User: I am looking at a 93-residue minibinder against an RNase III domain-containing protein from a Candidatus Bathyarchaeota archaeon, possibly just one domain of it.

Target: MKIRKQIKIRDITITKHLALFGDSIVNFIYSCAWTYLSKKPYGFKVSSYKLARAISIAGLRSALPSGLTAHELANIYEALTAYVFLSGSMTVDEMIRILSSKWREINDKNDADIYSLAYLFKEICKKIRVNLS

Starting design: NEEAEAEFRRKLAEQRKKIQKVADSDDEDSDEELFELIVEYIELQFEHLIRLLEEEDEENSELLRKAFEKNGEQLLKNFSEKFEEEEEEEEEE

Here is the predicted structure of the unmutated complex.
């Protein structure tokens, strides 16, 4: 089952353990960024729509297999986030600062959180050297 | 505090090595050990985040600490719930 549903990005195998963990880390990062900006505590679950749109806005859709659903794109976002976290390439404080700093910069735009998630995704891809050019 | 930053980086590197070793073992019974090691890894980073927050914004530090702790508790709760869910291949998400 796991192998038949696995999606690989530059030799990074998306496994049950990465998927299980990545969802939690993304929600944590997003919630902490919001809390820092608003000074109001709140716990969010980030929708698959937002993550899928973030990947598209980041301009990385062409680097991924065609025909992926929004759910599959969200899983990629989550898995890559878990990967940089577990590999030590990025820490949660770094990811929270990247997200909150971009979000503060563009907080007057519609979908500012989605554009900030896109910015964070670009930084994650740089850390794992996913080809953007 | 440079000593605290160096200690954090050292502990983080040591914990990552433990995680990698268990992840590479191919032992099916290692999933619970992996979960516990990942929880410890999260806790190390959370403690570091709180320390940085207190240094950056002492005036709002108590408010932000409580909020971040609540978010961290939710993270661990969600992670625990997903871990305790069946290892079955049927997923709704």
């Amino acid at each position: 089952m796991k192998i038949r549903k696995q999606i690989k990005i530059r030799d990074i195998t998306i496994t049950k353990h990465l998927a299980l963990f990545g969802d939690s880390i993304v929600n944590f990062i997003y919630s902490c960024a919001w809390t820092y900006l608003s000074k109001k505590p709140y716990g969010f679950k980030v929708s698959s729509y937002k993550l899928a749109r973030a990947i598209s806005i980041a301009g990385l859709r062409s680097a991924l297999p065609s025909g992926l659903t929004a759910h599959e794109l969200a899983n990629i976002y989550e898995a890559l986030t878990a990967y940089v976290f577990l590999s030590g390439s990025m820490t949660v404080d770094e990811m929270i600062r990247i997200l909150s700093s971009k979000w503060r910069e563009i907080n007057d735009k519609n979908d500012a959180d989605i554009y900030s998630l896109a910015y964070l995704f670009k930084e994650i891809c740089k850390k794992i050297r996913v080809n953007l050019s | 505090n440079e000593e605290a930053e160096a200690e954090f980086r050292r502990k983080l590197a040591e914990q990552r090595k433990k995680i990698q070793k268990v992840a590479d073992s191919d032992d099916e019974d290692s999933d619970e050990e992996l979960f516990e090691l990942i929880v410890e890894y999260i806790e190390l980073q959370f403690e570091h985040l709180i320390r940085l927050l207190e240094e950056e914004d002492e005036e709002n530090s108590e408010l932000l600490r409580k909020a971040f702790e609540k978010n961290g508790e939710q993270l661990l709760k969600n992670f625990s719930e997903k871990f305790e869910e069946e290892e079955e291949e049927e997923e709704e998400e």

How does the binder sit?

Expert: The structures and binding effects here are all computed from modelled interfaces, not measured. The binder lays its second and third helices across a largely helical, hydrophobic face of the target.

From helix 2, Ile38, Tyr41, Ile42 and Gln45 meet the target around Phe21, Phe85 and Val92, while Phe46, Leu49 and Leu53 cover its Phe28, Ile96 and Tyr36. Helix 3 runs from the target's Lys39 loop past Cys32 and Phe28 to Asp23, which forms a salt bridge with binder Lys82. Helix 1 adds contacts through Phe8 and Arg16.

User: What does N71L do?

Expert: N71L is predicted to strengthen binding. In helix 3, binder Asn71 touches the target's Phe28 and Cys32 and hydrogen-bonds to Thr35. Leucine gives up that bond, keeps the other contacts and adds Ser31. A nonpolar side chain probably suits this greasy spot better than an amide, which is costly to strip of water. This mutant becomes the current lead.

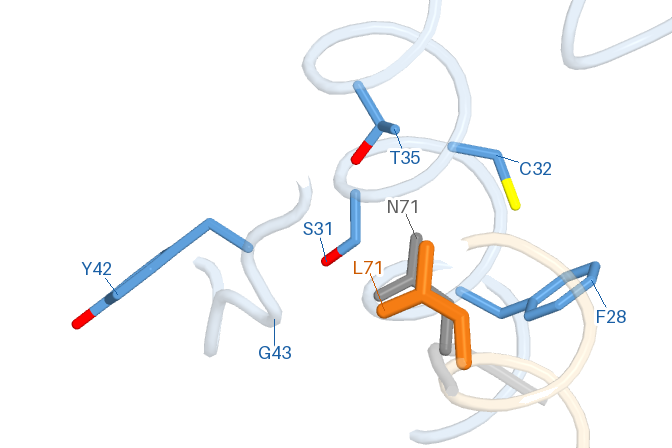
N71L near target Phe28, Ser31, Cys32 and Thr35, with the old side chain gray, the new one orange and target residues blue. Throughout, dashed lines are the polar contacts of just the one model drawn; the description keeps to bonds found in a majority of the models.

User: What about L75F, one turn along?

Expert: L75F is predicted to weaken binding sharply. Binder Leu75 rests against the target's Ser24 and Phe28, and phenylalanine reaches Ile25 as well. On helix 2, however, Ile42 loses target Phe21, and both Tyr41's hydrogen bond and Gln45's contact with target Phe85 disappear. In this background, the ring may fit at the neighbouring helix's expense. Leu75 stays.

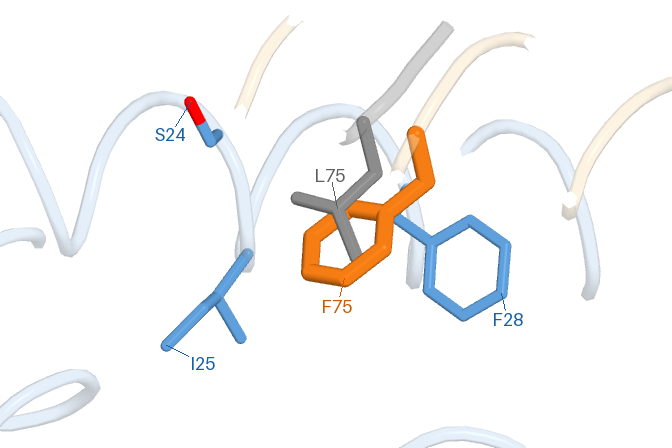
L75F beside target Ser24, Ile25 and Phe28.

User: How does L49F+L53I fare?

Expert: The pair is predicted to be very harmful, so the current lead stands. Both edits lie in helix 2. Phe49 keeps leucine's contacts with target Asp93 and Ile96 but loses Phe28, while Ile53 still meets target Tyr36. A poor fit of the ring is plausible, though either edit could be responsible.

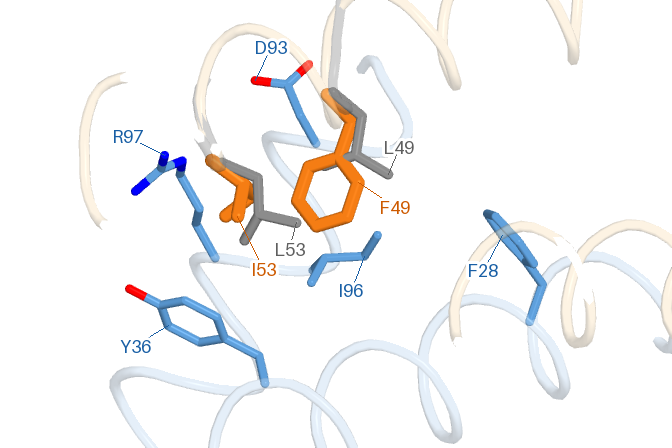
L49F+L53I among target Phe28, Tyr36, Asp93, Ile96 and Arg97.

User: And Q45M?

Expert: Q45M is predicted to weaken binding and is dropped. Binder Gln45 lies against the target's Phe85, Thr91 and Val92 and hydrogen-bonds to the Val92 backbone. Methionine touches Phe28 and Val92 but cannot replace that bond. The binder settles differently, and its Arg16 loses a hydrogen bond to the backbone of target Ser87. The glutamine seems to help hold the binder in register.

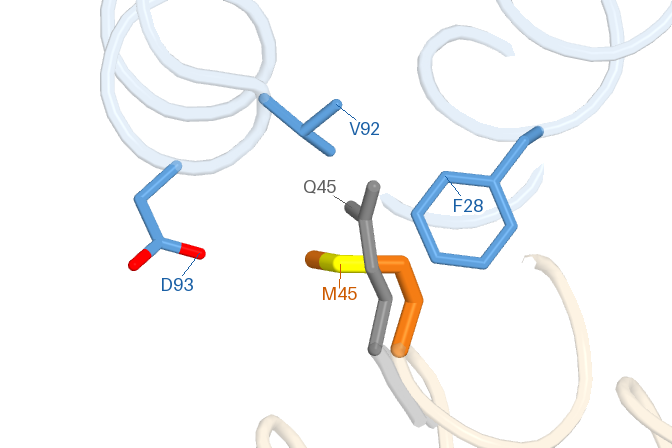
Q45M near target Phe28, Val92 and Asp93, with the old binder laid onto the new pose.

User: What happens with I38T?

Expert: A large loss of binding is predicted for I38T. Ile38, in binder helix 2, spans the target's Phe21 and Leu86, whereas threonine reaches only Phe21. Being smaller and more polar, it probably leaves this hydrophobic patch poorly covered. The isoleucine is retained.

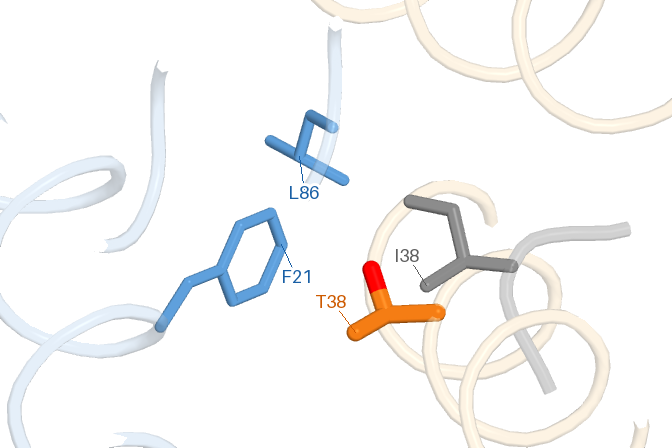
I38T next to target Phe21 and Leu86.

User: What is the effect of L53W?

Expert: L53W is predicted to be harmless, with no clear gain. Binder Leu53 touches target Tyr36; tryptophan adds Ile96, Arg97 and a hydrogen bond to Asp93. Meanwhile, binder Leu64 loses target Thr35 and Lys39, so the changes may cancel. There appears to be room for bulk here, but the current lead keeps leucine.

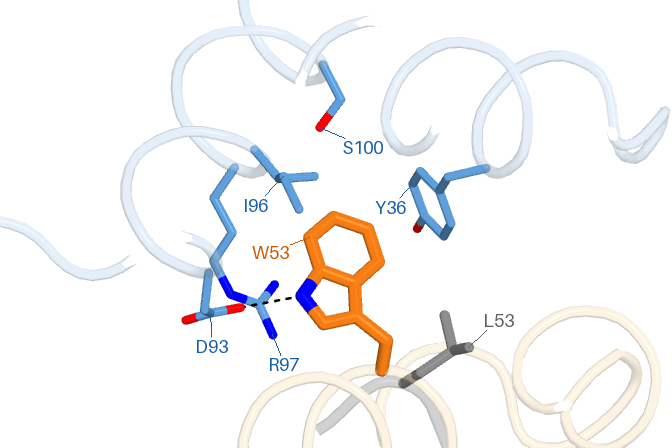
L53W with target Tyr36, Asp93, Ile96, Arg97 and Ser100.

User: How about L49I+F79R?

Expert: L49I+F79R is predicted to weaken binding severely and is set aside. In the current lead, Leu49 meets the target's Phe28, Asp93 and Ile96, and Phe79 in helix 3 meets its Phe21. The mutant cannot be placed reliably, so its contacts are unknown. Branching near the backbone at 49 or a charge beside target Phe21 could each be to blame.

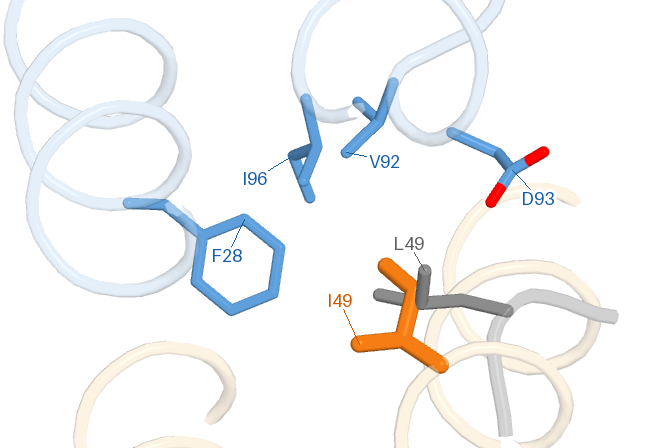
The L49I edit near target Phe28, Val92, Asp93 and Ile96.

User: What does L71A do?

Expert: Binding is predicted to weaken greatly with L71A. Of leucine's partners on the target, Phe28, Ser31 and Cys32, alanine retains only Phe28. The binder also moves, and its Leu53 leaves target Tyr36. Being nonpolar is apparently not enough here without the size to fill the space. Leu71 remains.

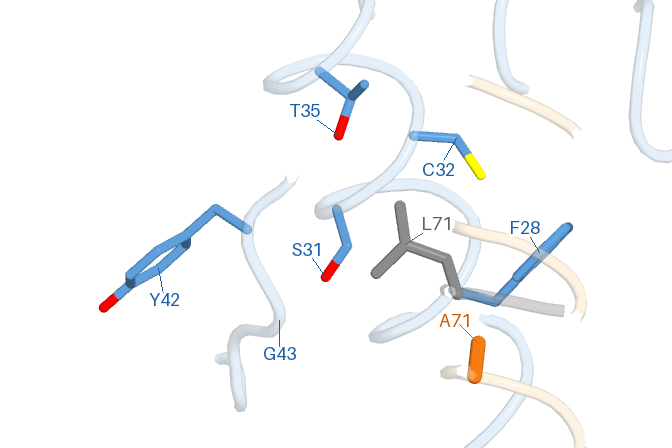
L71A facing target Phe28, Ser31, Cys32 and Thr35.

User: And L75I?

Expert: L75I is predicted to be very harmful and is not kept. Leucine lies against target Ser24 and Phe28, but the isoleucine mutant yields no trustworthy arrangement to compare. The two residues are the same size, so shape may matter: isoleucine branches nearer the backbone and is less comfortable in a helix.

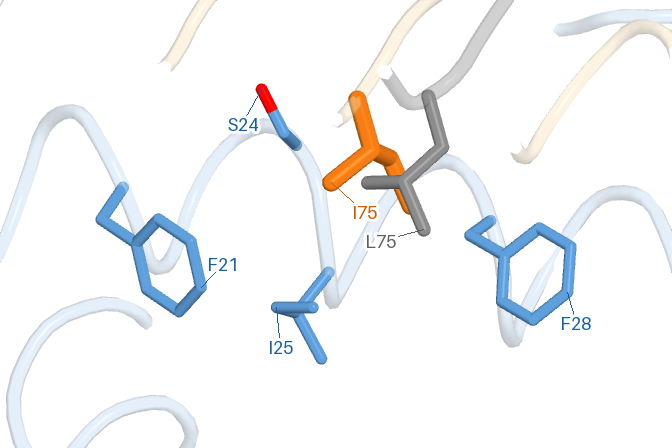
L75I near target Phe21, Ser24, Ile25 and Phe28.

User: What comes of N60D+E86L?

Expert: Together they are predicted to strengthen binding, and this mutant becomes the current lead. The edits sit at opposite ends of helix 3. Position 60 touches target Lys39 before and after, and position 86 likewise keeps target His17, while binder Asp57 loses its salt bridge to Lys39. Aspartate may complement the lysine's charge, and leucine may cover the histidine better, but the contacts show no clear cause and neither edit can be credited alone.

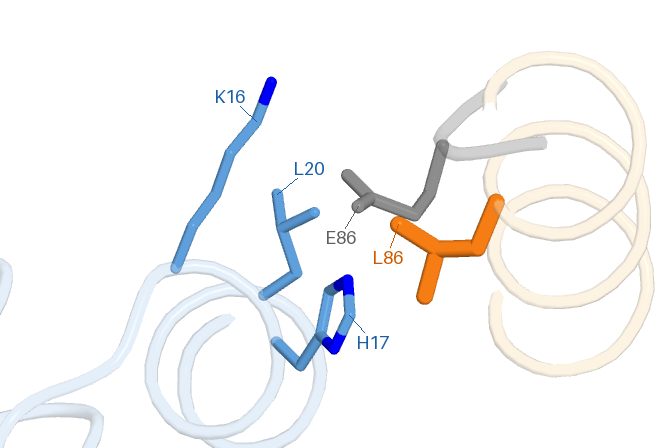
The E86L edit beside target Lys16, His17 and Leu20.

User: What about L63F?

Expert: L63F is predicted to leave binding about the same. Binder Leu63, early in helix 3, touches Pro41 in a target loop, and phenylalanine extends to Lys39 and Lys40. In exchange, binder Leu64 loses Lys39, Ala67 loses Pro41, and Lys82 loses a hydrogen bond to target Ser24. Contact seems merely redistributed, and the edit is not adopted.

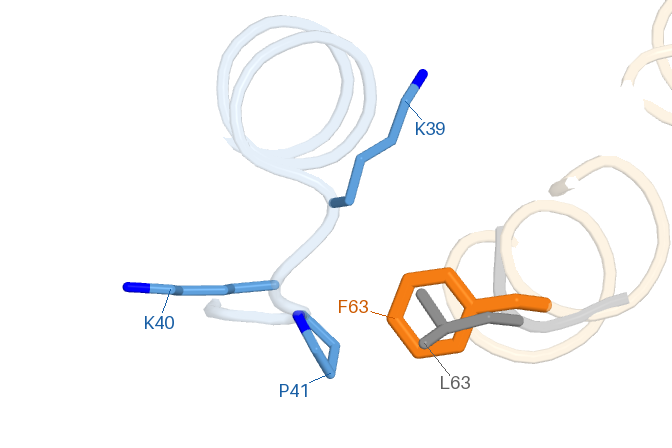
L63F against target Lys39, Lys40 and Pro41.

User: What does L75F do now that the current lead carries N60D+E86L?

Expert: Here L75F is predicted to strengthen binding, and it joins the current lead. The ring keeps target Ser24 and Phe28 and adds Ile25 and Phe21, while binder Leu86 gains target Lys16. Helix 2 suffers none of the earlier losses. The changed background may let the ring settle between the target's phenylalanines, though how is unclear. An edit's predicted effect can reverse when other positions change.

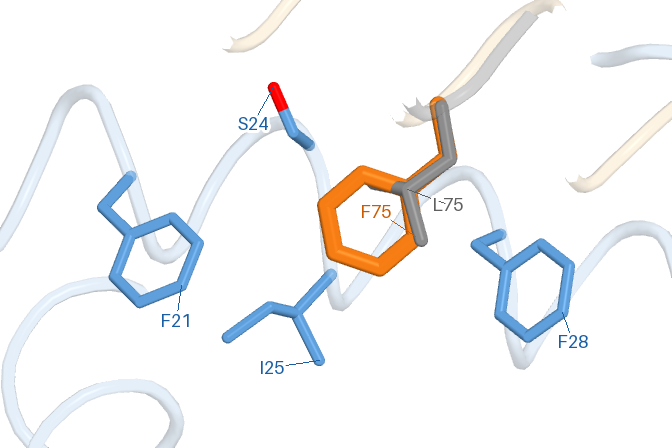
L75F among target Phe21, Ser24, Ile25 and Phe28.

User: And L63F on this background?

Expert: Again, L63F is predicted to be neutral. Phenylalanine adds target Lys39 and Lys40 to leucine's contact with Pro41, while binder Ala67 loses Pro41. Extra bulk against this loop appears to buy nothing, so Leu63 stays.

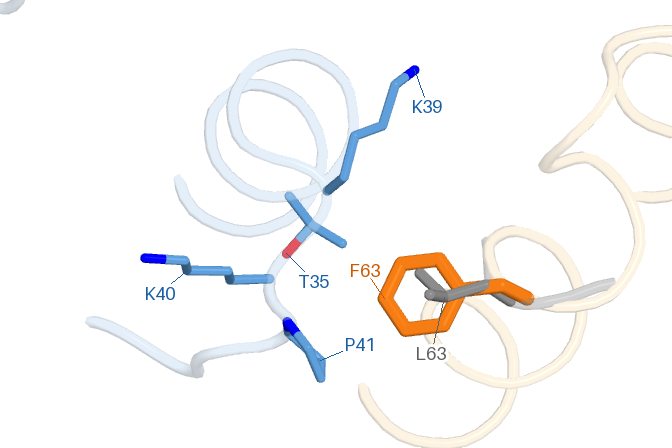
L63F near target Thr35, Lys39, Lys40 and Pro41.

User: What does E69K do?

Expert: No real change in binding is predicted for E69K. Neither side chain at this helix 3 position consistently touches the target, which probably explains why reversing the charge matters so little. Elsewhere, binder His48 trades its hydrogen bond to target Asp93 for simple contact. The current lead is unchanged.

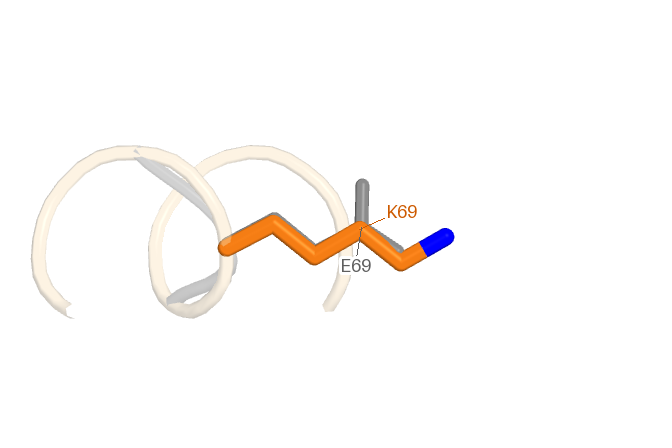
E69K, with no target residue close enough to draw.

User: How does Y41L+E91K fare?

Expert: This pair is predicted to be harmless but no improvement, and is not carried forward. Binder Tyr41 touches target Phe85 and hydrogen-bonds to its backbone. Leucine loses the bond but touches both Phe85 and Leu86 of the target, perhaps compensating, while binder Gln45 loses some contact with Val92. Position 91, in the binder's tail, makes no lasting contact with either side chain.

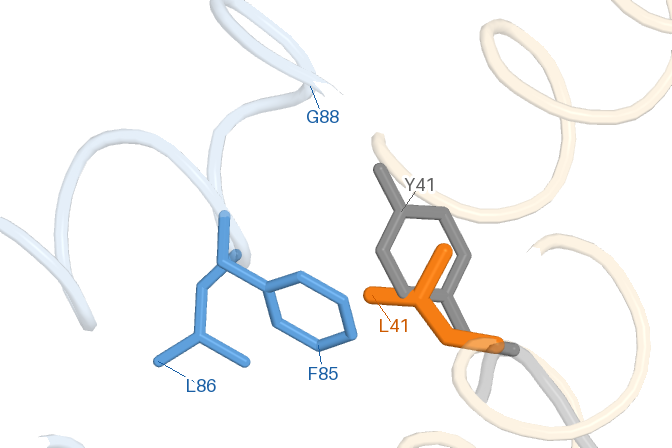
The Y41L edit near target Phe85, Leu86 and Gly88.

User: What about L37E?

Expert: L37E is predicted to make little difference. This helix 2 position stays clear of the target as leucine or glutamate, which is probably why a charge is tolerated. Binder Leu86 loses target Lys16 without evident cost. The current lead keeps Leu37.

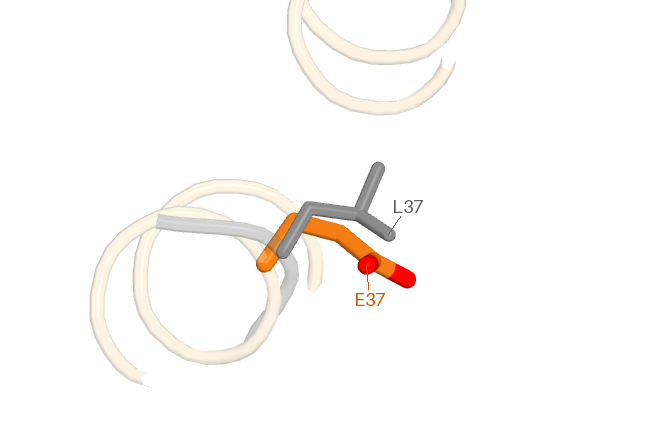
L37E, with no target residue near enough to be shown.

User: And Y41V?

Expert: Y41V is predicted to weaken binding, so Tyr41 stays. Like leucine, valine touches target Phe85 and Leu86 and lacks tyrosine's hydrogen bond. Nearby contacts rearrange: binder Gln45 gains a hydrogen bond to the Phe85 backbone but loses contact with Val92, and His48 loses its bond to target Asp93. Since the leucine mutant holds up, valine's shorter reach or poorer fit in a helix is a likelier cause than the missing tyrosine bond alone.

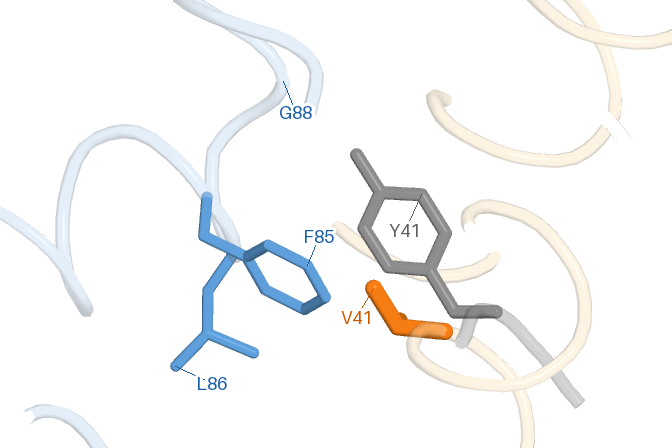
Y41V beside target Phe85, Leu86 and Gly88.

User: What happens with L71N+L86E?

Expert: L71N+L86E is predicted to be very harmful and is not kept. Both edits restore starting residues. Asn71 hydrogen-bonds to target Thr35 and the backbones of Ser31 and Tyr42 but loses Phe28, as does binder Leu49. Glu86 keeps only target Leu20, giving up Lys16 and His17. The blame cannot be divided, but the new hydrogen bonds apparently fail to repay the lost nonpolar contact.

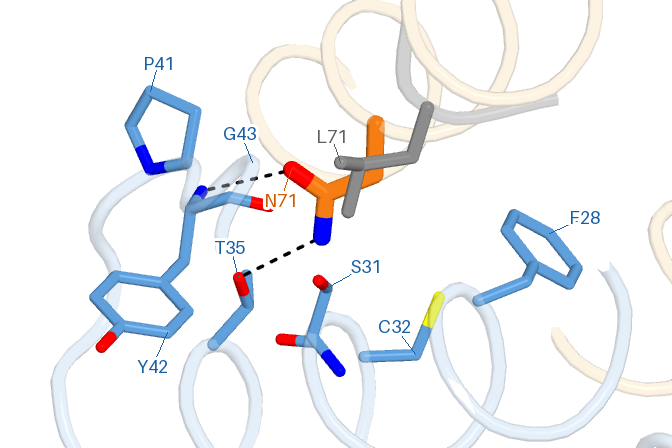
The L71N edit among target Phe28, Ser31, Cys32, Thr35 and Tyr42.

User: Which design comes out best overall?

Expert: The one carrying N60D+N71L+L75F+E86L, all in helix 3. It is predicted to bind far better than the starting design, and its interface is modelled with confidence.

Final design: NEEAEAEFRRKLAEQRKKIQKVADSDDEDSDEELFELIVEYIELQFEHLIRLLEEEDEEDSELLRKAFEKLGEQFLKNFSEKFEELEEEEEEE

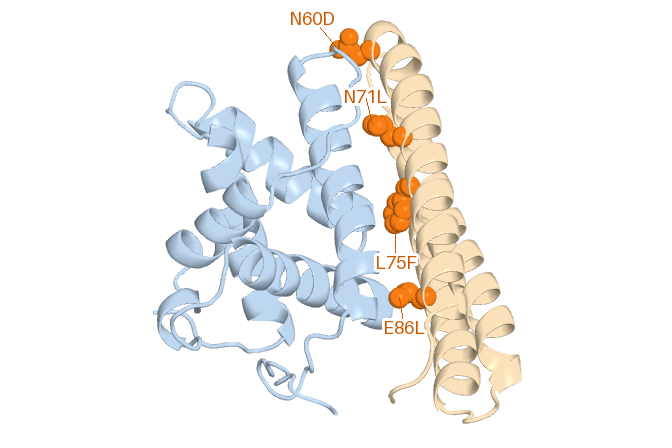
The whole final complex, with the target pale blue, the binder pale orange and side chains that differ from the start as orange spheres.

User: So what does this target want from a binder?

Expert: The predictions favor well-fitted hydrophobic side chains over the target's Phe21, Phe28 and their neighbours. On the binder, that means isoleucine at 38 and leucine at 71. Phenylalanine is favored at 75, but only in the background with Asp60 and Leu86, a pair whose benefit is seen jointly. Leu49 and Phe79 look worth preserving, although the evidence comes from double mutants.

Among polar contacts, the predictions favor Gln45 with its hydrogen bond to the target's Val92 backbone. Position 41 appears to need a sizeable side chain, tyrosine or leucine. Extra bulk at 53 or 63 brings no predicted gain, and charge edits at 37, 69 and 91 seem tolerated.

They argue against threonine at 38, valine at 41, methionine at 45, alanine or asparagine at 71 and isoleucine at 75. Above all, they favor filling the hydrophobic face with one helix without dislodging the other.